How do you get a small protein to hold a surface where greasy and charged groups sit side by side? On this site, methionine, leucine and proline lie among lysines, an arginine and a glutamate, spread over helices, loops and strands. A binder has to cover the nonpolar parts while compensating any polar group that it takes away from water.

Our target is a DNA/RNA-binding protein Alba-like domain-containing protein from Synchytrium, and our binder is a helical minibinder of 82 residues. Every structure and binding effect I describe is a computed prediction, not a measurement.

Here is the target: MENYRQKEVGEDDPPSDPEEIIITVNSKASQVSQQISKLLQDSLCNQANKEVVISGKGIAMNKAITVVELLKRSWNSHSGILNVSTELDSCKAADLWEPVTADLDRIYVIRNTPRIRLRVWTSTP

And here is the starting binder: MPEVLRLLFAGFDALDEEEREDMREIARSRRDVDVVRGARDYFRRLMSLDDDGQDEFMASARENPDHLEALQLIVLAAFLDQ

Predicted complex (target, then binder):
């Protein structure tokens, strides 16, 4: 095991949702929540009824949920209704294990990683 | 899948302290706080299933949005124990 180092490569094509925001472990949930709140407020003002998808895979799933809960809390000061729909699926990821020494071949390990997708939209009462 | 639940709970480490405190306040202030606390009991039952039972639950959750909502409530309820 010390002969290889894990490196994440490629994943399957993302879903074709138009306003997908991908959450990673490095995302700041408060900043992303504010960004989404602004997008949804602008959509309400323009009557565009925009839909936003917040997604996170693996350990980022918790942060994606956190973003949505922060959004719900902040939305209480707005007149529109915030709706949330949740999906759970799997992504295939190839983990590249590169040898620490150049005399060994690289190895690809395929794994399924769970992904949560939280679809958010606004509506008028 | 035990992996889904493990990864959800491992994800607490990816939150900074301000985000964790915000989530604790959210969990405490929910109007449906009894539902959130009940979700913790549901979580304990789910974690008592073997791997096959958890996999079947997660397959059902993909087909049934009510189970996915329960997972979100379970995560929120975990902040009450932090």
């Amino acid at each position: 095991m010390e002969n290889y180092r894990q490196k994440e490569v490629g994943e399957d094509d993302p879903p074709s949702d138009p306003e997908e925001i991908i959450i990673t472990v490095n995302s700041k949930a408060s900043q992303v929540s504010q960004q989404i709140s602004k997008l949804l407020q602008d959509s309400l003002c323009n009557q565009a009824n925009k839909e936003v998808v917040i997604s996170g895979k693996g350990i980022a799933m918790n942060k994606a949920i956190t973003v949505v809960e922060l959004l719900k809390r902040s939305w209480n000061s707005h007149s529109g209704i915030l709706n949330v729909s949740t999906e759970l699926d799997s992504c295939k990821a190839a983990d590249l294990w590169e040898p620490v020494t150049a005399d060994l071949d690289r190895i690809y390990v395929i794994r399924n990683t769970p992904r949560i997708r939280l679809r958010v939209w606004t509506s008028t009462p | 899948m035990p992996e889904v639940l493990r990864l959800l709970f491992a994800g607490f480490d990816a939150l900074d302290e301000e985000e964790r405190e915000d989530m604790r306040e959210i969990a405490r202030s929910r109007r449906d706080v009894d539902v959130v606390r009940g979700a913790r009991d549901y979580f304990r039952r789910l974690m008592s299933l073997d791997d096959d039972g958890q996999d079947e639950f997660m397959a059902s959750a993909r087909e049934n949005p009510d189970h996915l909502e329960a997972l979100q409530l379970i995560v929120l309820a975990a902040f009450l124990d932090q």

Substitutions are always in the binder, and I flag the target's residues as we meet them. Each trial is compared with the parent sequence, meaning the best design up to that point.

Trial 1 combines E3→L, A14→S and E19→K. In helix 1, E3 has no steady partner, while A14 rests on target V25 and makes a backbone hydrogen bond to target K63. In helix 2, E19 lies against target A29 and hydrogen-bonds to its backbone. The result is a large predicted loss. The variant cannot be placed reliably, so we have no new contacts to read. I suspect the charge reversal, since lysine cannot accept a hydrogen bond as glutamate does, but the three substitutions are not separated.

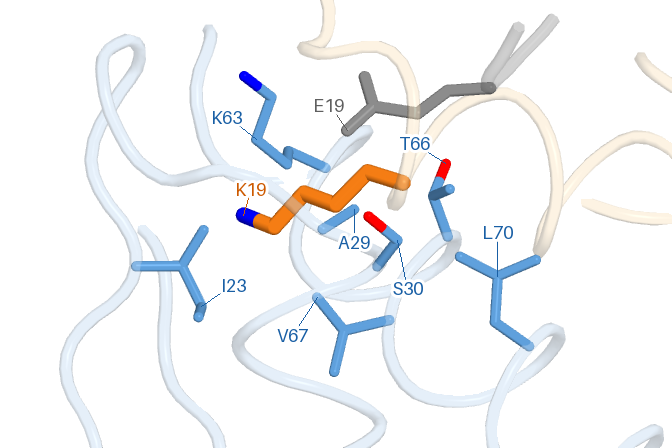
E19→K laid onto the parent's pose near target A29, S30 and K63, with the old side chain gray, the new one orange and target residues blue. Only one of the repeated predictions is pictured each time, with dashes for its possible hydrogen bonds; a bond that most other predictions lack is treated as absent in the text.

Trial 2 makes one substitution in helix 3, R62→N, where the arginine only grazes target L88. The variant outperforms the parent sequence in silico and takes its place. The asparagine settles against target L88 and hydrogen-bonds to its backbone. A short amide probably meets this strand more easily than a long, flexible cation does.

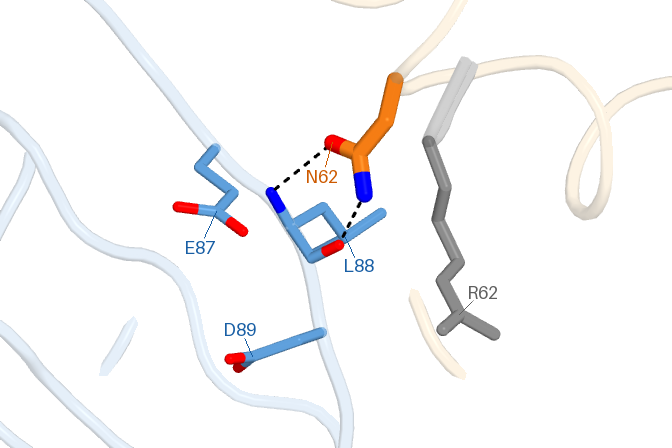
R62→N beside target E87, L88 and D89.

In trial 3 we have A10→E, A61→V and Q72→A. A10 brushes target I59, A61 has no steady contact, and Q72, in helix 4, hydrogen-bonds to target T86. This combination underperforms in silico. E10 still just brushes target I59, V61 grazes target L88, and A72 only skims target I65 and E69. Binder L68 also leaves target L88. Removing the glutamine's hydrogen bond is a plausible cost, though this trial alone cannot show it.

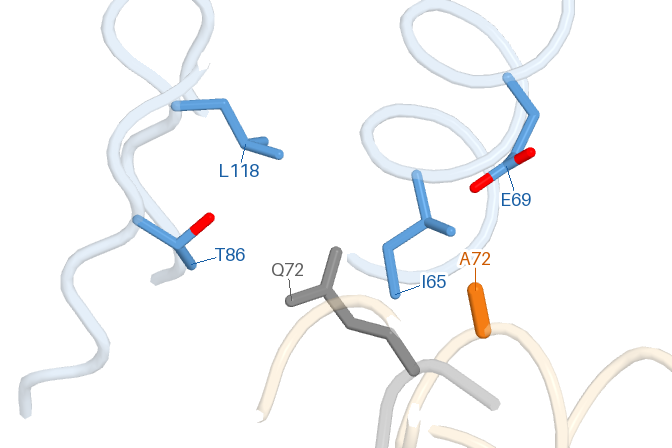
Q72→A with target I65, E69, T86 and L118.

Trial 4 brings N62→F, V75→N and F79→S. Binder N62 holds the backbone of target L88, while V75 and F79, in helix 4, lightly touch the target's own N62. The predicted loss is large. F62 lies on target L88 and D89 without the hydrogen bond, N75 gains one to target N62, and S79 has no steady contact. Binder A14 loses target V25 and K63, and binder L15 loses target T66. Apparently the new contacts cannot repay what is given up across the interface.

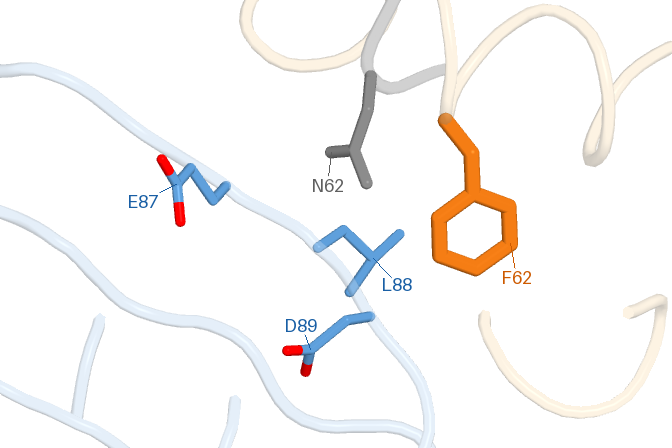
Binder N62→F next to target E87, L88 and D89.

Trial 5 changes helix 2 with E18→I, D22→W and E25→Q. E18 has no steady partner, D22 rests on target L70 and R73, and both D22 and E25 form salt bridges with that arginine. In silico, the variant underperforms by a wide margin. I18 remains unengaged, W22 lies against target S30 and L70, and Q25 hardly reaches target R73. Leaving the arginine without either acid may be the trouble, although the tryptophan's bulk could also matter.

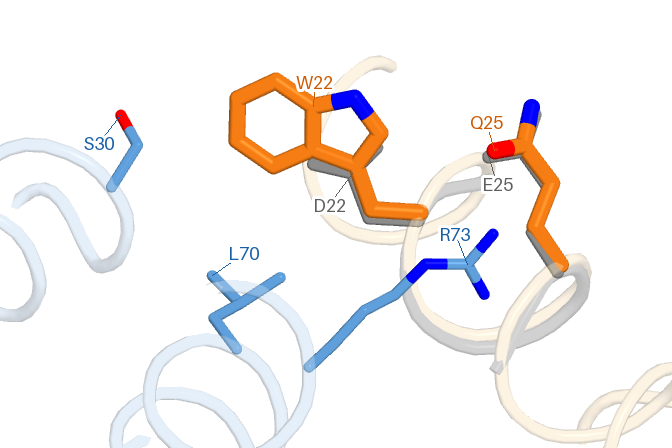
D22→W and E25→Q with target S30, L70 and R73.

Trial 6 is M23→N alone, at a helix 2 methionine that lies across target T66 and E69. We get a large predicted loss. The asparagine hydrogen-bonds to target T66, and binder E3 picks up target P114, but binder L15 loses target T66 and binder I26 loses target L70 and R73. Threonine and glutamate both have carbon surfaces to cover, and the longer, nonpolar methionine seems to cover them while supporting its neighbors.

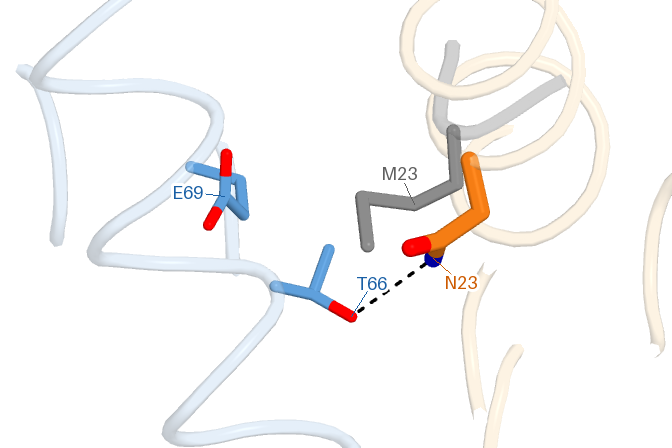
M23→N facing target T66 and E69.

Trial 7 joins A14→T, D22→E and A61→V. Recall that A14 meets target V25 and K63, D22 meets target L70 and R73, and A61 has no steady partner. Together they yield a predicted gain, and all three join N62 in the parent sequence. T14 keeps the alanine's contacts and adds target I59, V61 sits against target L88, and E22 retains target L70 but lets go of the arginine.

Elsewhere, binder E19 trades a salt bridge with target K63 for contact with target K28 and a hydrogen bond to the backbone of target S30. Binder Q72 loses its hydrogen bond to target T86. The small branched side chains may fill space that alanine leaves empty, but no single substitution can take the credit.

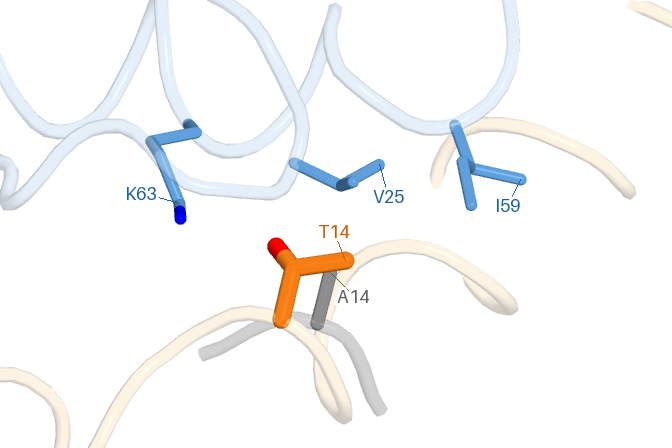
A14→T among target V25, I59 and K63.

Trial 8 tests L7→D in helix 1, where the leucine covers target G58, M61 and P114. It underperforms the parent sequence in silico. The aspartate touches target G58 and I59, giving up the methionine and proline. Helix 4 gains contacts with target T86 and I65, but binder V4 loses target L88, and binder R30 loses its salt bridge to target E69. A carboxylate is costly to strip of water, so it probably suits this nonpolar patch poorly.

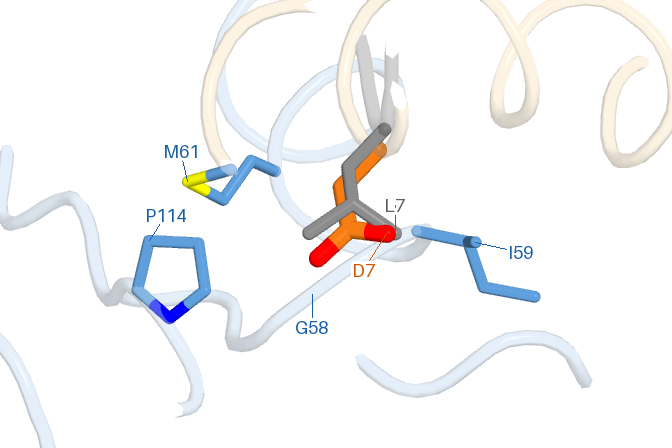
L7→D with target G58, I59, M61 and P114.

Trial 9 takes Q72→A by itself. In the current parent sequence, this glutamine leans on target T86. The outcome is a large predicted loss. Alanine makes no steady contact, and binder R30 loses its interactions with target E69 and K72. Since the parent already lacks the hydrogen bond to the threonine, I infer that the glutamine's reach and packing matter in their own right.

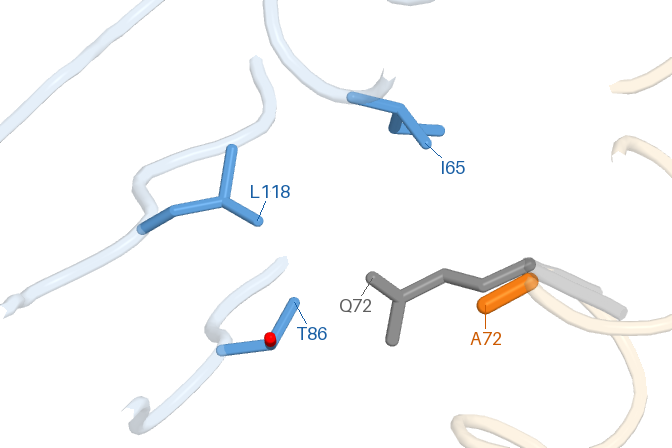
Q72→A near target I65, T86 and L118.

For trial 10, L7→D comes with D34→P in helix 2 and L76→I in helix 4. L7 covers target G58, M61 and P114, and the other two have no steady contacts. The combination gives a predicted loss. D7 touches target G58, I59 and P114, P34 stays unengaged, and I76 reaches target E69. Contacts form elsewhere, including a salt bridge from binder E22 to target R73, while binder I26 and V61 lose target L70 and L88, respectively. The aspartate again misses target M61 and could account for the loss by itself.

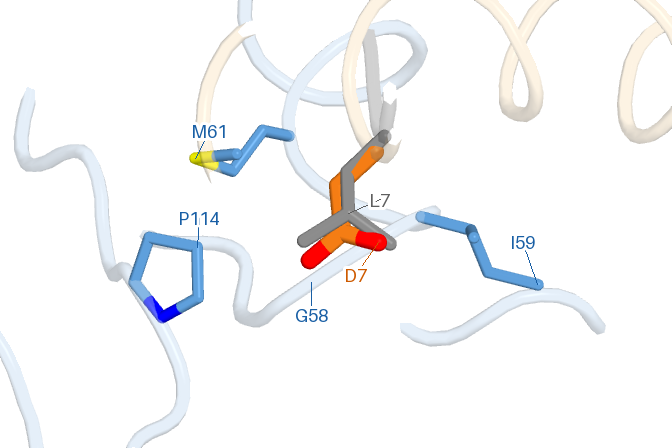
L7→D, shown beside target G58, I59, M61 and P114.

Trial 11 carries E25→D, R30→K and L68→K. In helix 2, E25 lies against target R73 in a salt bridge, and R30 pairs with target E69. In helix 4, L68 covers target T86 and E87. This variant underperforms in silico. D25 keeps only the salt bridge, K30 has no steady partner, and K68 leaves target E87 while touching target T86 and bonding to its backbone. Packing also shifts around target M61, L70 and L88. Keeping a charge need not keep a contact, which may explain part of the loss.

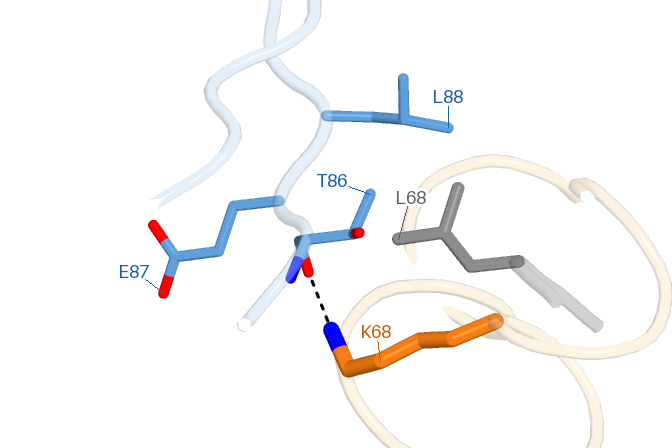
L68→K along target T86, E87 and L88.

Now consider trial 12, with E19→Q, M23→V and N62→Q. E19 hydrogen-bonds to the backbone of target A29 and S30, M23 covers target T66 and E69, and binder N62 bonds to the backbone of target L88. A large predicted loss follows, and no dependable bound arrangement emerges. Each substitution looks mild, but removing a charge, shortening a nonpolar side chain and lengthening an amide may disturb three anchors at once.

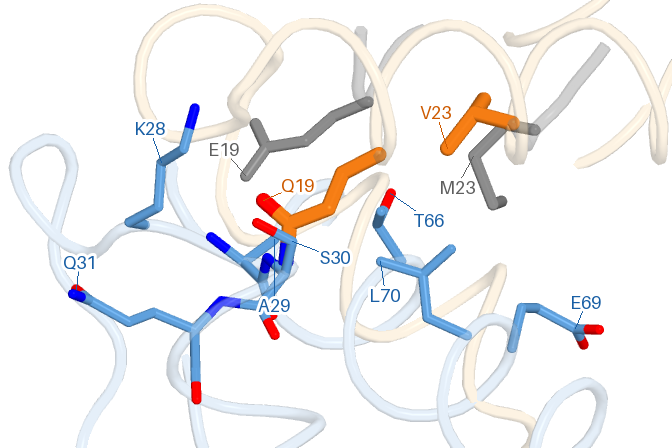
E19→Q and M23→V laid onto the parent's pose near target K28, A29, S30, T66 and E69.

Trial 13 introduces V4→I, N62→E and Q72→N. V4, in helix 1, touches target L88 and P114, binder N62 bonds to target L88, and Q72 rests on target T86. The design underperforms heavily in silico. I4 keeps the valine's partners, whereas E62 only grazes target L88 and N72 only grazes target I65. Binder T14 and E19 also lose target I59 and K28, respectively. The weakened hold on the strand makes positions 62 and 72 the likelier causes.

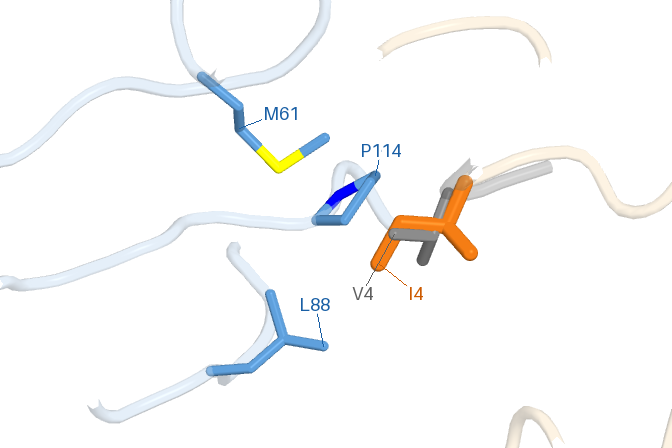
V4→I with target M61, L88 and P114.

Trial 14 is F43→V, at a helix 2 position with no steady target contact. The predicted loss is large. Valine makes no contact either. Binder E19 loses target K28, while helix 4 gains contacts with target T86 and E69, and these shifts do not explain the result. Perhaps the aromatic ring supports the binder's own fold.

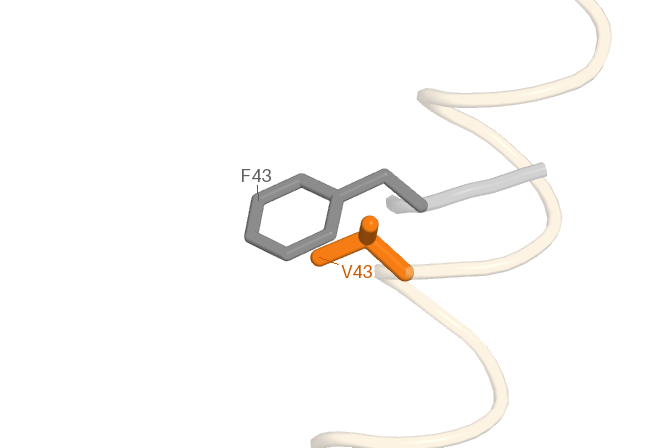
F43→V, with no target residue close enough to draw.

In trial 15, R30→H replaces the arginine that pairs with target E69 and sits near the like charge of target K72. The variant falls far below the parent sequence in silico. Histidine has no steady partner, and although helix 4 gains contacts, binder E19 loses target K28 and binder V61 loses target L88. Arginine's long, reliably charged side chain seems worth the nearby repulsion, and lysine also misses this salt bridge in trial 11.

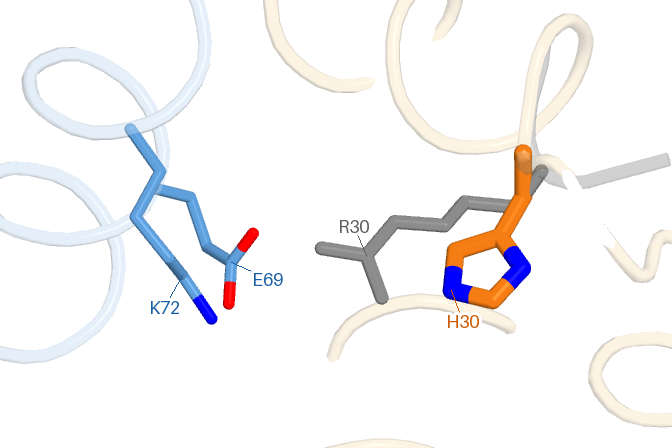
R30→H opposite target E69 and K72.

Trial 16 groups L7→I, G11→D and D16→S. L7 covers target G58, M61 and P114, G11 in helix 1 skims target I59 and N62, and D16, in the following loop, pairs with target K28. Here we see a large predicted loss, with no trustworthy placement of the binder. Altered branching, a charge in place of glycine and a removed salt bridge could each contribute.

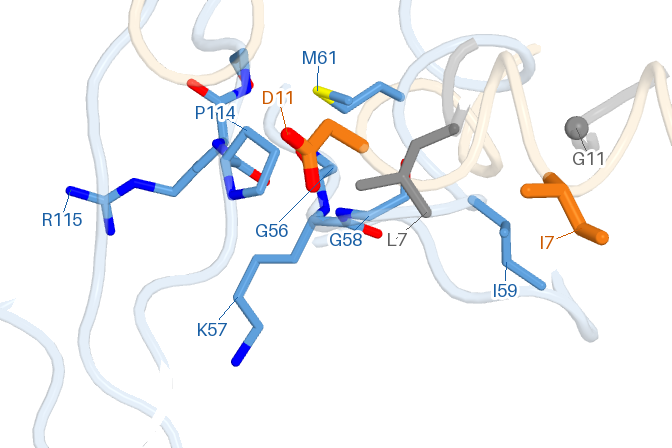
L7→I and G11→D laid onto the parent's pose near target G58, I59, M61 and P114.

Trial 17 isolates L76→I, where the parent's leucine has no steady contact. Predicted binding is essentially unchanged, and the parent sequence stays. Isoleucine touches target E69, and binder E19 adds a hydrogen bond to target S30. This position seems to accept either isomer, and the extra contacts bring no clear benefit.

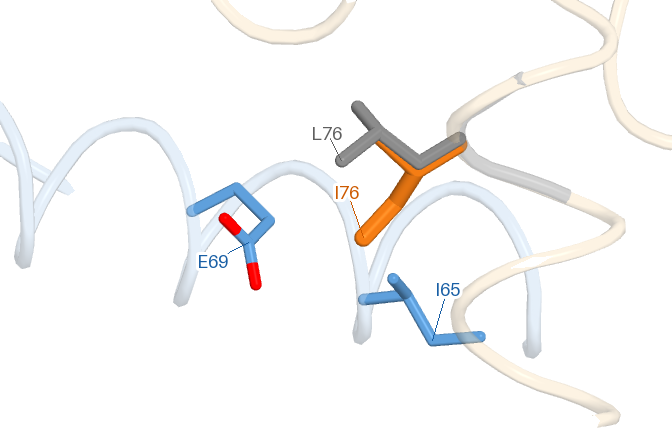
L76→I near target I65 and E69.

Trial 18 makes G11→L, at the glycine that lightly touches target I59 and N62. It underperforms sharply in silico, and the binder finds no reliable position. Glycine's faint contacts may mark a close approach with little room for a side chain, which would also fit the aspartate variant in trial 16.

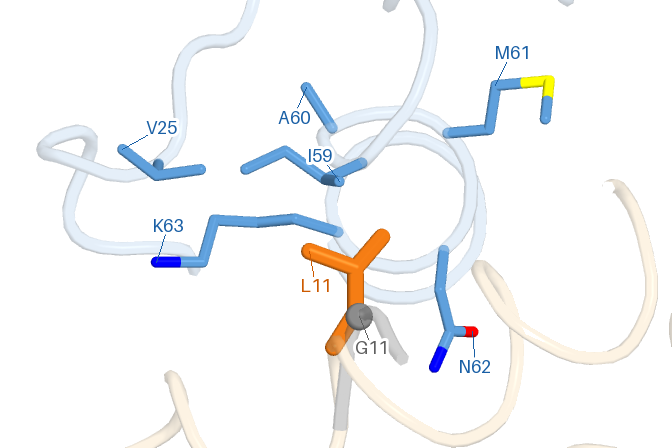
G11→L laid onto the parent's pose among target V25, I59, M61, N62 and K63.

Trial 19 combines L8→N, Q72→N and F79→H. L8, in helix 1, rests on target M61 and makes a backbone hydrogen bond to target N62. Q72 leans on target T86, and F79 brushes target N62 and T66. The predicted loss is a large one. N8 keeps the leucine's contacts and adds a bond to the backbone of target N62, which H79 just grazes. N72 only skims target I65, T86 and I116, and binder L68 loses target E87. Shortening residue 72 and placing an amide against methionine are both plausible costs.

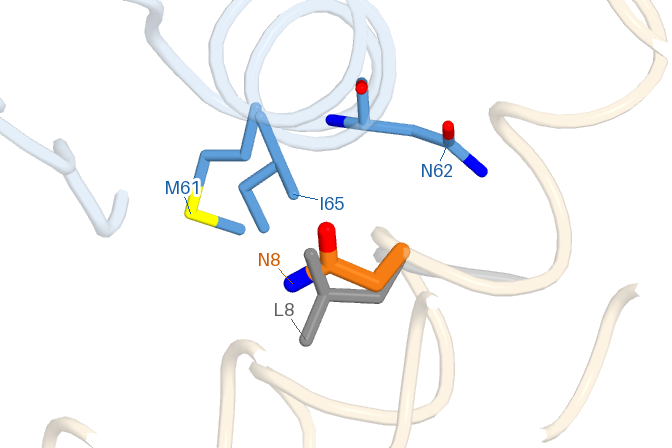
L8→N with target M61, N62 and I65.

The best design overall is therefore the one from trial 7. It carries A14→T, D22→E, A61→V and R62→N, and it far outperforms the start in silico, with a confidently predicted interface.

Its sequence is: MPEVLRLLFAGFDTLDEEEREEMREIARSRRDVDVVRGARDYFRRLMSLDDDGQDEFMASVNENPDHLEALQLIVLAAFLDQ

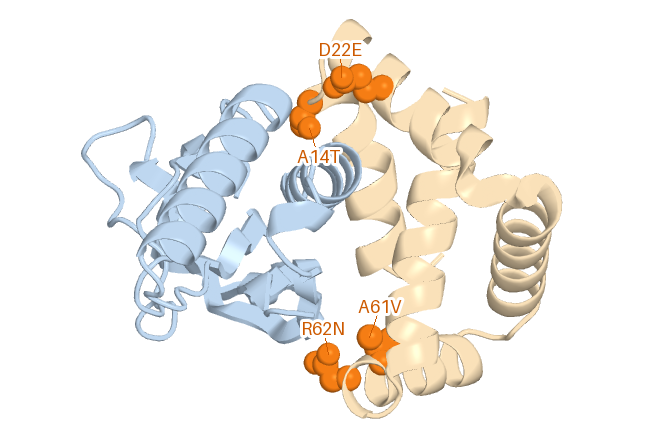
The whole final complex, with the target pale blue, the binder pale orange and the side chains that differ from the start as orange spheres.

So what does this target want from a binder? Along helix 1, the predictions favor nonpolar V4, L7 and L8 over the patch around target M61 and P114, with glycine at position 11. A small branched T14 beside target V25 and I59 is favored as part of a set with E22 and V61.

In the loop and helix 2, they favor acids at 16 and 19 facing target K28 through S30, and an acid at 25 for target R73. Nonpolar M23 and I26 cover the target helix from T66 to R73, and an arginine at 30 reaches target E69. On the target strand from T86 to L88, they favor the binder's short amide at 62, its longer amide at 72, and packing from V61 and L68.

The predictions argue against a carboxylate at 7, bulk at 11, shorter side chains at 23, 30 or 72, and shrinking F43, even though it lies outside the interface. And they give you reason to be wary of trading good packing for one more hydrogen bond.